The binder covered one face of ArsD, an arsenical resistance operon repressor from Methanocorpusculum. That face was largely nonpolar, made of strands flanked by helices and edged with polar groups.

Target sequence: MSSMCLYEAKDPDTTHPEYIRITELIEKLKPKGILIERARYDTNPNVARLISLNGEKILPAVVVNNFIMITGRYPTDEEVRQILHVSDSLIERKTHCCCCCIPGYECDE

Starting binder, a 94-residue minibinder: NSEEEIDEIIRKILREILEKMEEYLDEVEEEIEKSNLKELTKEIIYQFIENLRSQIDAFRRAIDKGASPEELIKMLEQILNNLRLFEIMMKLDN

Predicted starting complex, target first:
């Protein structure tokens, strides 16, 4: 399981501007080694429980380390950065792949 | 010997830290119950708190079973990181 998972409805509106924005952000983050997984809502018991109690309006949901952080909307770009900064320490010092951002260092691990 | 005494002191300090964490969660839970936050937001916070309590209980059991310092440090770091995520979540617009 990655540090951040975005849970969506079965048939999300792929023409919605927020869907497009978050999809583009996820693609921009991939080459930086930052992975945001997208999953169906029924693959996380905590999300499924919230849906059973509150309805599908709690989607989309953002989950980090099995903790629900956001419900009912896609995260902003700023929120993604804030959340992932905390999660970087959880993943390990190797996400120090920021040494790839330092000229003259080799970071192809 | 003195190494055994130090180990006992460290374990006692760790248990006290966990008690303080649980007191903090109790205080936050009480504050949230009295707040004007949306019910869904309260449910998310309560679920987060319950997961944190479960992690604290697992850590306490590891202390009692004599887990290695390396294992205890890893568990503590994870709990502290999840407390930081909790504080972030509390500030988000949900």
């Amino acid at each position: 399981m990655s540090s951040m998972c975005l849970y969506e409805a079965k048939d999300p509106d792929t023409t919605h501007p927020e869907y497009i924005r978050i999809t583009e952000l996820i693609e921009k983050l991939k080459p930086k080694g930052i992975l945001i997984e997208r999953a169906r809502y029924d693959t996380n018991p905590n999300v499924a429980r919230l849906i059973s109690l509150n309805g599908e309006k709690i989607l989309p949901a953002v989950v980090v380390n099995n903790f629900i952080m956001i419900t009912g909307r896609y995260p902003t770009d700023e929120e993604v950065r804030q959340i992932l900064h905390v999660s970087d320490s959880l993943i390990e010092r190797k996400t120090h792949c920021c040494c790839c951002c330092i000229p003259g260092y080799e970071c192809d691990e | 010997n003195s190494e055994e005494e130090i180990d006992e002191i460290i374990r006692k300090i760790l248990r006290e830290i966990l008690e303080k964490m649980e007191e903090y969660l109790d205080e936050v839970e009480e504050e949230i119950e009295k707040s004007n936050l949306k019910e869904l937001t309260k449910e998310i916070i309560y679920q987060f708190i319950e997961n944190l309590r479960s992690q604290i209980d697992a850590f306490r059991r590891a202390i009692d079973k004599g887990a290695s310092p390396e294992e205890l440090i890893k568990m503590l770091e994870q709990i502290l990181n999840n407390l930081r995520l909790f504080e972030i979540m509390m500030k988000l617009d949900n």

The binder's second helix lay across target Asn54, Ile58, Phe67 and Ile68. Its third helix and tail covered target Val64, Met69, Ile70 and Val86. Every structure and outcome here was computed, and none was measured. Each design was built on, and compared with, the best one so far, called the incumbent.

## Design 1: the second helix

The predicted effect of L40Q, F48L and N51Y was strongly negative. Binder Leu40 had rested against target Asn54 and Ile58, which the polar glutamine only grazed. Leu48 kept target Phe67 but lost Met69, while Tyr51 met Phe67 as the asparagine had. Thinner nonpolar packing may have been the cost.

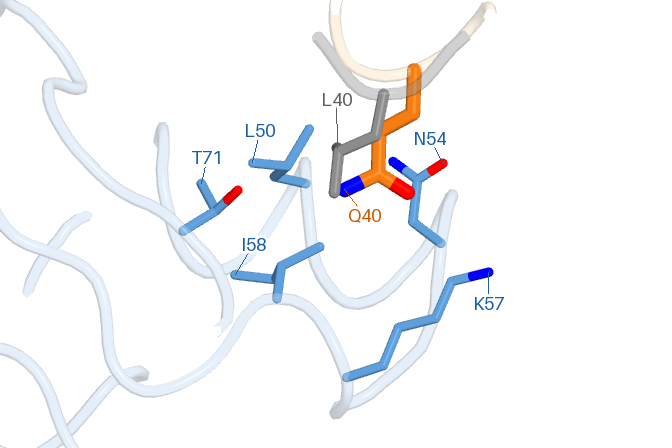
L40Q near target Leu50, Asn54 and Ile58, with the old side chain gray, the new one orange and target residues blue. These views use one predicted model apiece and draw its polar contacts as dashes; the discussion ignores those that don't recur across predictions.

## Design 2: the third helix

N82L, I88Y and M89V had a negative predicted effect. Binder Ile88 had touched target Met69, Gln82 and Val86; tyrosine kept only Gln82 and added Ile83, perhaps being too bulky for the same niche. Leu82 and Val89 retained their respective target partners, Phe67 and Met69.

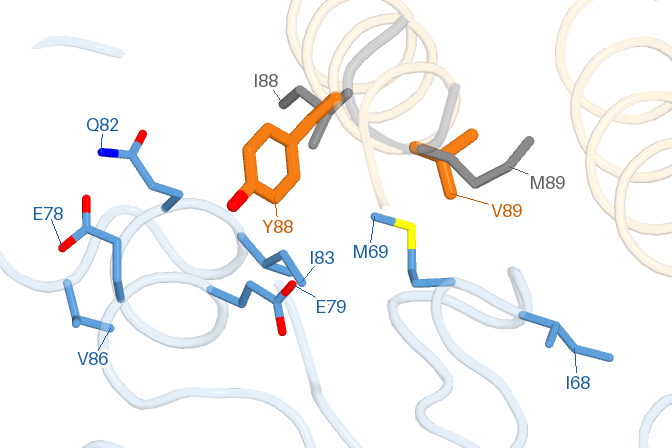
I88Y and M89V near target Met69, Gln82, Ile83 and Val86.

## Design 3: mid-helix and terminus

With Q47Y, Q55M and N94W, the predicted effect was negative. Binder Tyr47 gained a hydrogen bond to target Asn46, and position 55 stayed peripheral. Trp94 lay against target Met69 but gave up the asparagine's hydrogen bonds to the backbone of Met69 and Thr71, possibly a poor exchange at a strand with free polar groups.

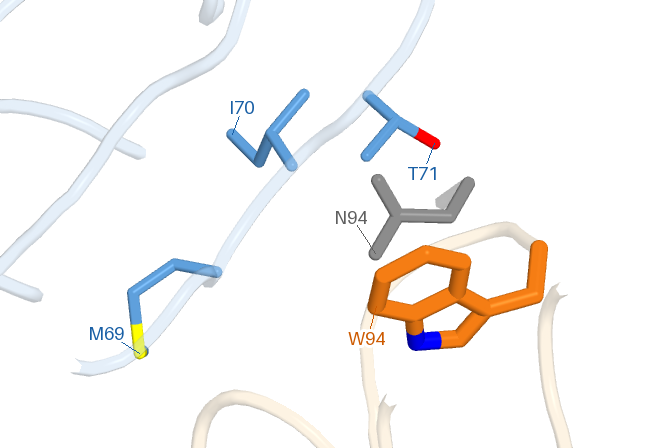
N94W beside target Met69, Ile70 and Thr71.

## Design 4: positions 51, 89 and 92

For N51G, M89H and L92I the predicted effect was positive, and this design became the incumbent. Binder His89 preserved the methionine's packing on target Met69 and added a hydrogen bond to its backbone, a plausible benefit of a ring that is both flat and polar. Ile92 kept target Ile70 but left Glu79, and Gly51 largely withdrew from Phe67. No edit was tested alone, so the credit was shared.

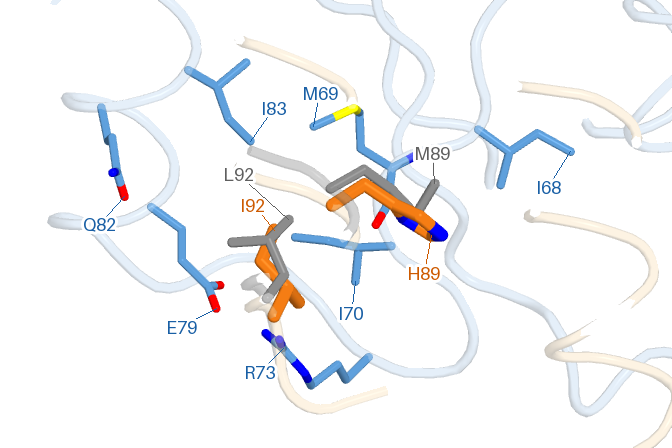
L92I and M89H near target Met69, Ile70 and Glu79.

## Design 5: positions 43, 48 and 88

E43M, F48A and I88L produced a large negative predicted effect. Binder Met43 gained packing on target Leu50 and Leu53, and Leu88 kept Met69 and Ile83 while adding Gln82. Ala48 still touched target Phe67 but no longer reached Met69. Removing the ring at 48 seemed the likeliest liability.

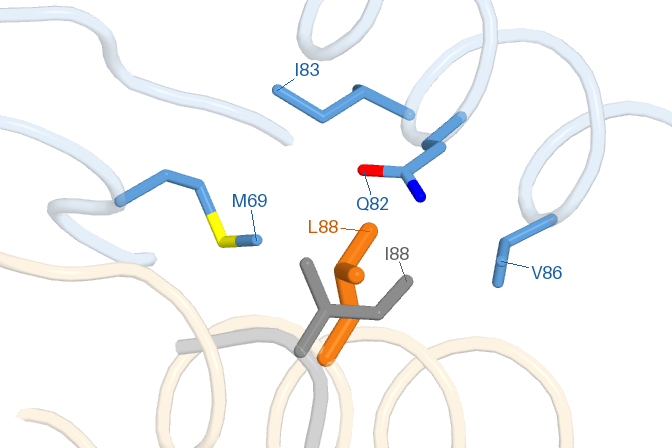
I88L among target Met69, Gln82 and Ile83.

## Design 6: along the second helix

The combination of L40Y, I44L and G51I was strongly negative in its predicted effect, and no reliable binding arrangement emerged. In the incumbent, binder Leu40 and Ile44 shared target Leu50, while Gly51 lay close to Phe67. Larger side chains at 40 and 51 may have crowded these surfaces.

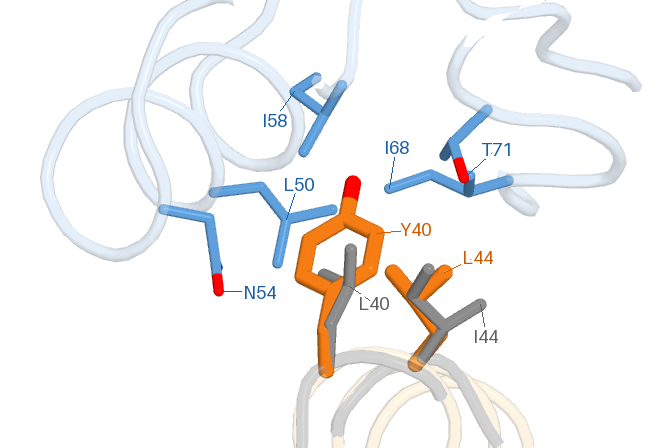
L40Y and I44L, laid onto the incumbent's pose, near target Leu50, Ile58 and Ile68.

## Design 7: positions 44, 47 and 82

I44S, Q47E and N82F gave a strongly negative predicted effect, leaving the binder's placement uncertain. Binder Ile44 had bridged target Leu50 and Ile68, which a small, polar serine would cover poorly. Phenylalanine at 82 could not repeat the asparagine's hydrogen bond to target Asn65. Gln47 had made only glancing contact.

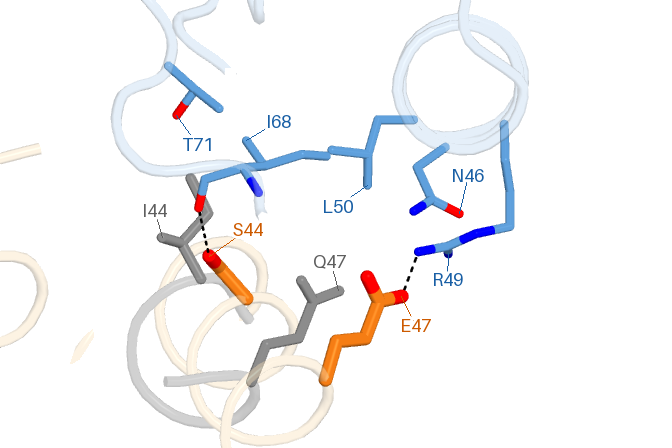
I44S and Q47E near target Arg49, Leu50 and Ile68.

## Design 8: positions 48, 81 and 94

A large negative effect was predicted for F48L, N81R and N94H. Binder Leu48 again lost target Met69, and Arg81 kept Leu90 but not Val86. His94 dropped the bond to the target's Thr71 backbone, and the bond from His89 to the Met69 backbone also vanished. Together, these losses probably loosened the hold on the strand.

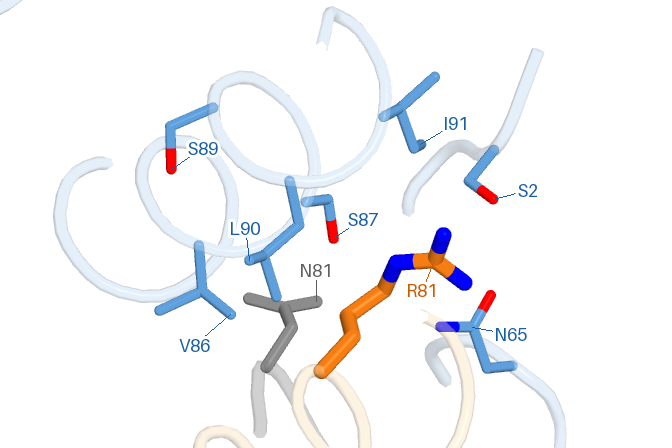
N81R near target Val86 and Leu90.

## Design 9: positions 55, 84 and 93

The predicted effect of Q55D, R84L and D93W was negative. Binder Leu84 added target Leu90 to the arginine's contact with Val86, and position 55 remained marginal. Trp93 lost the backbone hydrogen bond that Asp93 had made with target Arg73, and binder His89 and Asn94 lost their bonds to the strand. Extra nonpolar contact apparently did not make up for this.

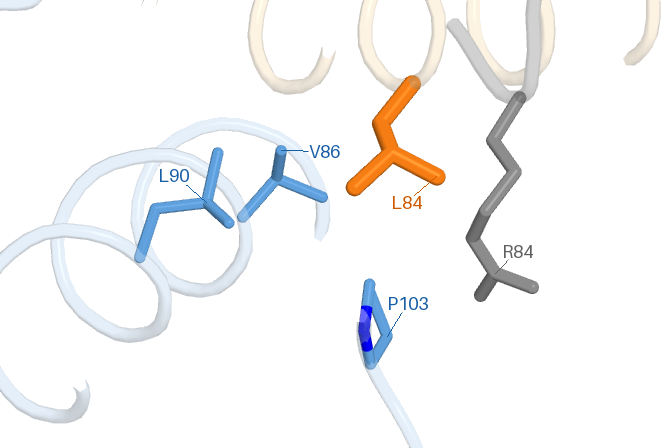
R84L beside target Val86 and Leu90.

## Design 10: positions 44, 48 and 78

I44L, F48H and Q78E had a positive predicted effect, and all three passed into a new incumbent. Binder Leu44 covered target Leu50 and Ile68 as isoleucine had, and Glu78 made no lasting contact. His48 kept a ring against target Phe67 but lost Met69, so that loss alone could not explain the earlier results at 48.

Elsewhere, binder Arg84 left target Val86 and formed hydrogen bonds to Ser2 and the backbone of Gln82 and Ile83. Arginine's several donors suit exposed carbonyls, and this network may have helped, though its origin could not be traced to one edit.

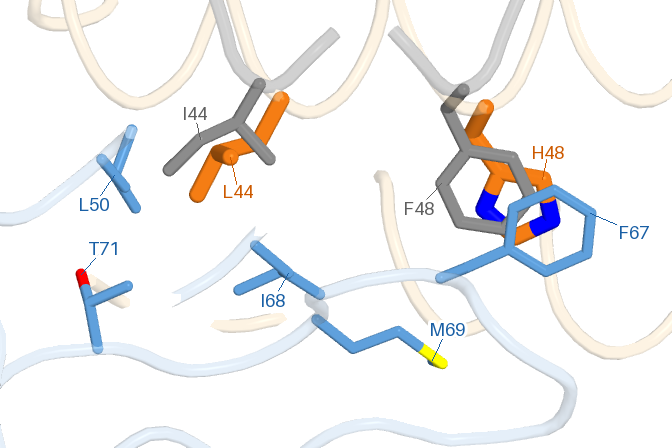
I44L and F48H near target Leu50, Phe67 and Ile68.

## Design 11: positions 17, 20 and 46

For I17N, K20E and Y46F, the predicted effect was neutral, and the incumbent stayed. None of these binder positions touched the target consistently before or after, which probably explained why even a charge reversal was tolerated.

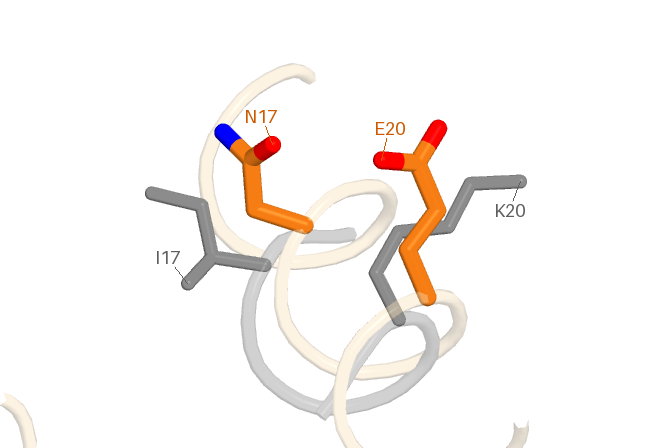
I17N and K20E, with no target residue close enough to be drawn.

## Design 12: positions 43, 44 and 85

E43D, L44R and L85R were predicted to have a strongly negative effect. Binder Arg44 left target Leu50 and bonded to Thr71. Arg85 bonded to target Ser2 and kept Val64, but lost Asn65 and Ile83. Position 43 stayed peripheral. The binder shifted, and Arg84 lost two hydrogen bonds, suggesting that these nonpolar sites accommodated charge poorly.

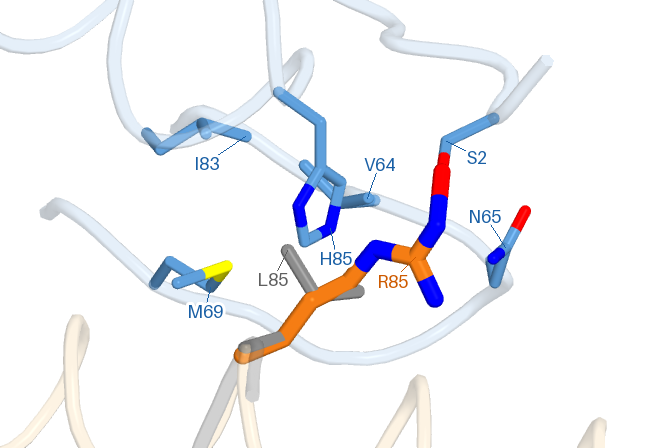
L85R near target Ser2, Val64, Asn65 and Ile83.

## Design 13: positions 10, 80 and 81

I10V, L80R and N81D left the prediction about unchanged and were not kept. Binder positions 10 and 80 lay outside the interface. Asp81 traded the asparagine's hydrogen bonds with target Met1 and Ser2 for packing on Val86. As the binder shifted, Arg84 lost its bonds to target Ser2 and Gln82, while Leu85 gained Met69. Those polar contacts therefore appeared replaceable.

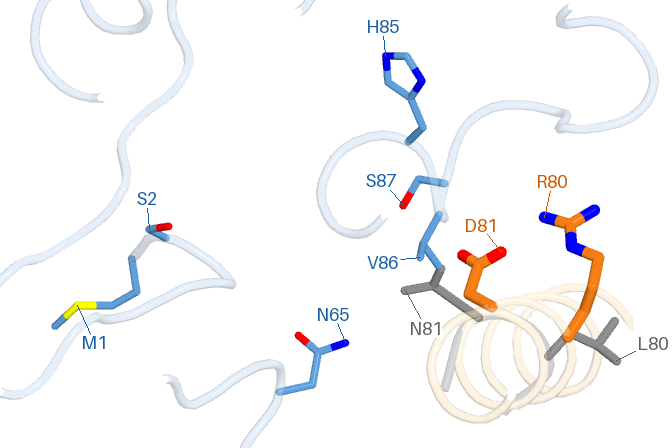
N81D and L80R near target Met1, Ser2 and Val86.

## Design 14: positions 20, 65 and 80

The predicted effect of K20E, K65E and L80R was negligible, so the incumbent remained. Neither the old nor the new side chains engaged the target steadily. Binder Asn82 lost its hydrogen bond to target Asn65 at no apparent cost.

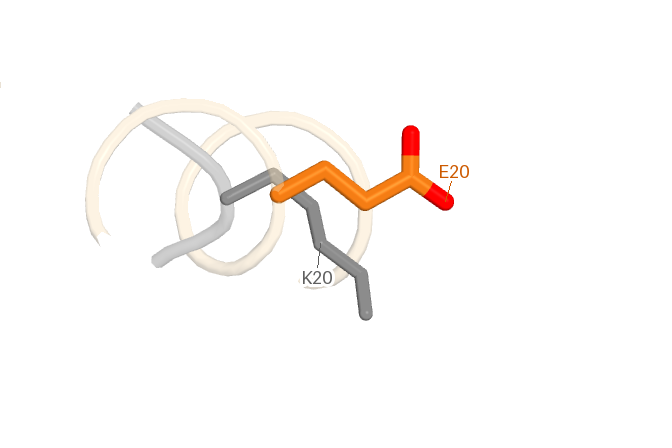
K20E, with no target residue within drawing range.

## Design 15: positions 82, 85 and 94

With N82Y, L85P and N94D came a large negative predicted effect, and the complex could not be modelled with confidence. Binder Leu85 had nestled among target Val64, Asn65 and Ile83. Proline, lacking a backbone NH, may have distorted the helix there. Tyrosine added bulk beside target Phe67, and Asp94 lacked asparagine's side-chain donor.

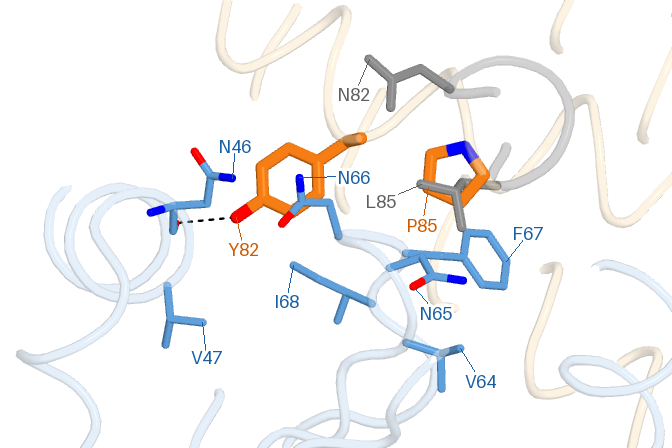
L85P and N82Y near target Val64, Asn65 and Phe67.

## Design 16: third helix and tail

The predicted effect was negative for L85V, H89F and N94R. The shorter binder Val85 touched target Val64 and Met69 but lost Asn65 and Ile83. Phe89 packed on Met69 as histidine had, and Arg94 kept the bond to that residue's backbone but not to Thr71. Reduced reach at 85 and less anchoring of the tail were both plausible causes.

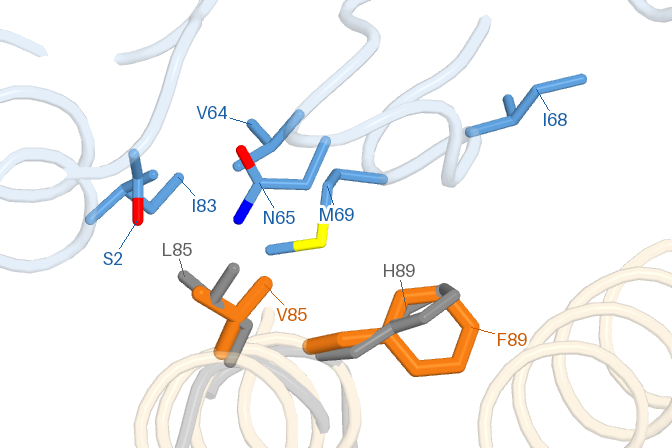
L85V and H89F near target Val64, Met69 and Ile83.

## Design 17: three serines

L40S, R84S and N94S had a strongly negative predicted effect, with no dependable model of the complex. Binder Leu40 had covered target Leu50, Arg84 had bonded to Ser2, Gln82, Ile83 and His85, and Asn94 had held the strand. Serine was probably too short to fill these roles.

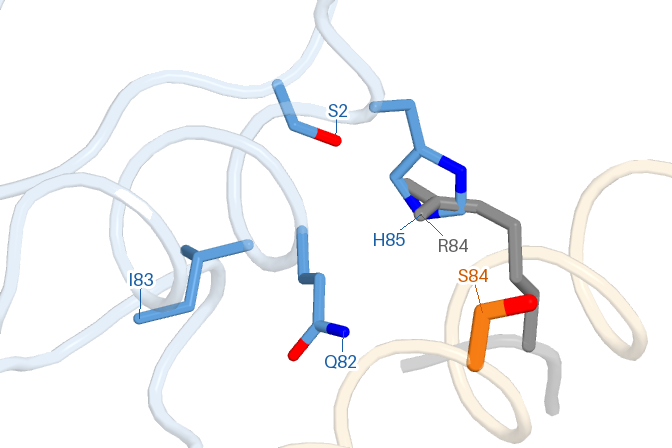
R84S near target Ser2, Gln82, Ile83 and His85.

## Design 18: positions 12, 54 and 88

K12R, S54T and I88V were about neutral in predicted effect and were not adopted. Binder positions 12 and 54 had no stable target partners. Val88 gave up target Ile83 but retained Met69 and Gln82, so a smaller branched side chain seemed sufficient.

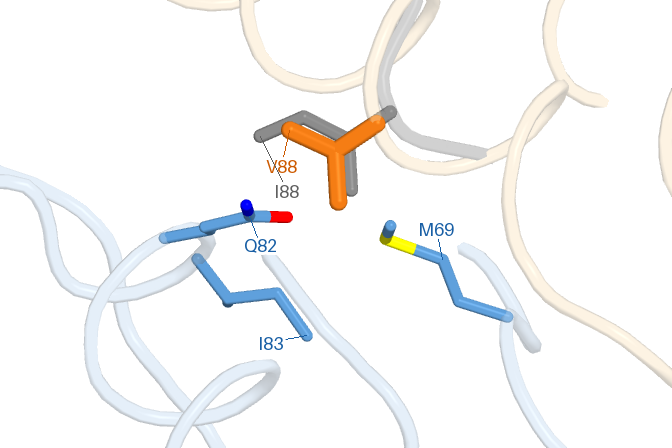
I88V beside target Met69, Gln82 and Ile83.

## What the target asked of a binder

The best overall was design 10, carrying I44L, F48H, N51G, Q78E, M89H and L92I. Its interface was modelled with confidence, and its predicted improvement over the start was large.

Final sequence: NSEEEIDEIIRKILREILEKMEEYLDEVEEEIEKSNLKELTKELIYQHIEGLRSQIDAFRRAIDKGASPEELIKMLEEILNNLRLFEIHMKIDN

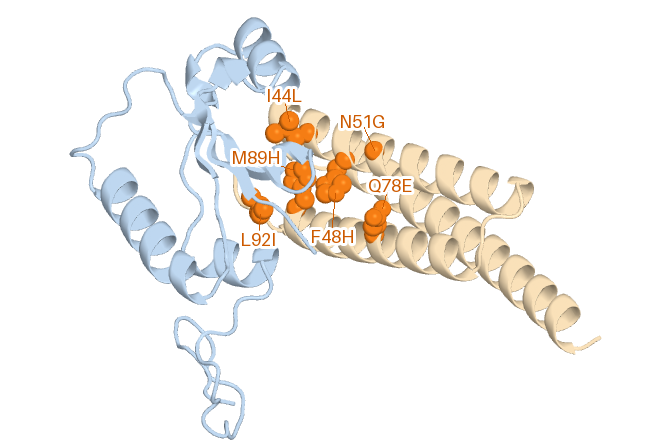
The final complex, with the target pale blue, the binder pale orange and side chains that differ from the start as orange spheres.

Because edits came in groups, the preferences at single positions remained inferences. The predictions favored aliphatic side chains on the nonpolar face: binder Leu40 on target Leu50, leucine or isoleucine at 44 between Leu50 and Ile68, Leu85 against Val64 and Ile83, isoleucine or valine at 88 on Met69, and Ile92 on Ile70. They also favored a ring at binder 48 against target Phe67, and histidine at 89 over Met69.

At the edges, the predictions favored polar groups that could reach the target's backbone: binder Arg84 near Gln82 and Ile83, Asp93 by Arg73, and Asn94 along Met69 and Thr71. Every design that replaced one of these three fared worse, although some individual hydrogen bonds around target Ser2 and Asn65 appeared dispensable.

The predictions disfavored polar or charged replacements at binder 40, 44 and 85, proline at 85, leucine or alanine at 48, and bulky side chains at 51, 82 and 88. Sets of edits wholly outside the interface made little predicted difference.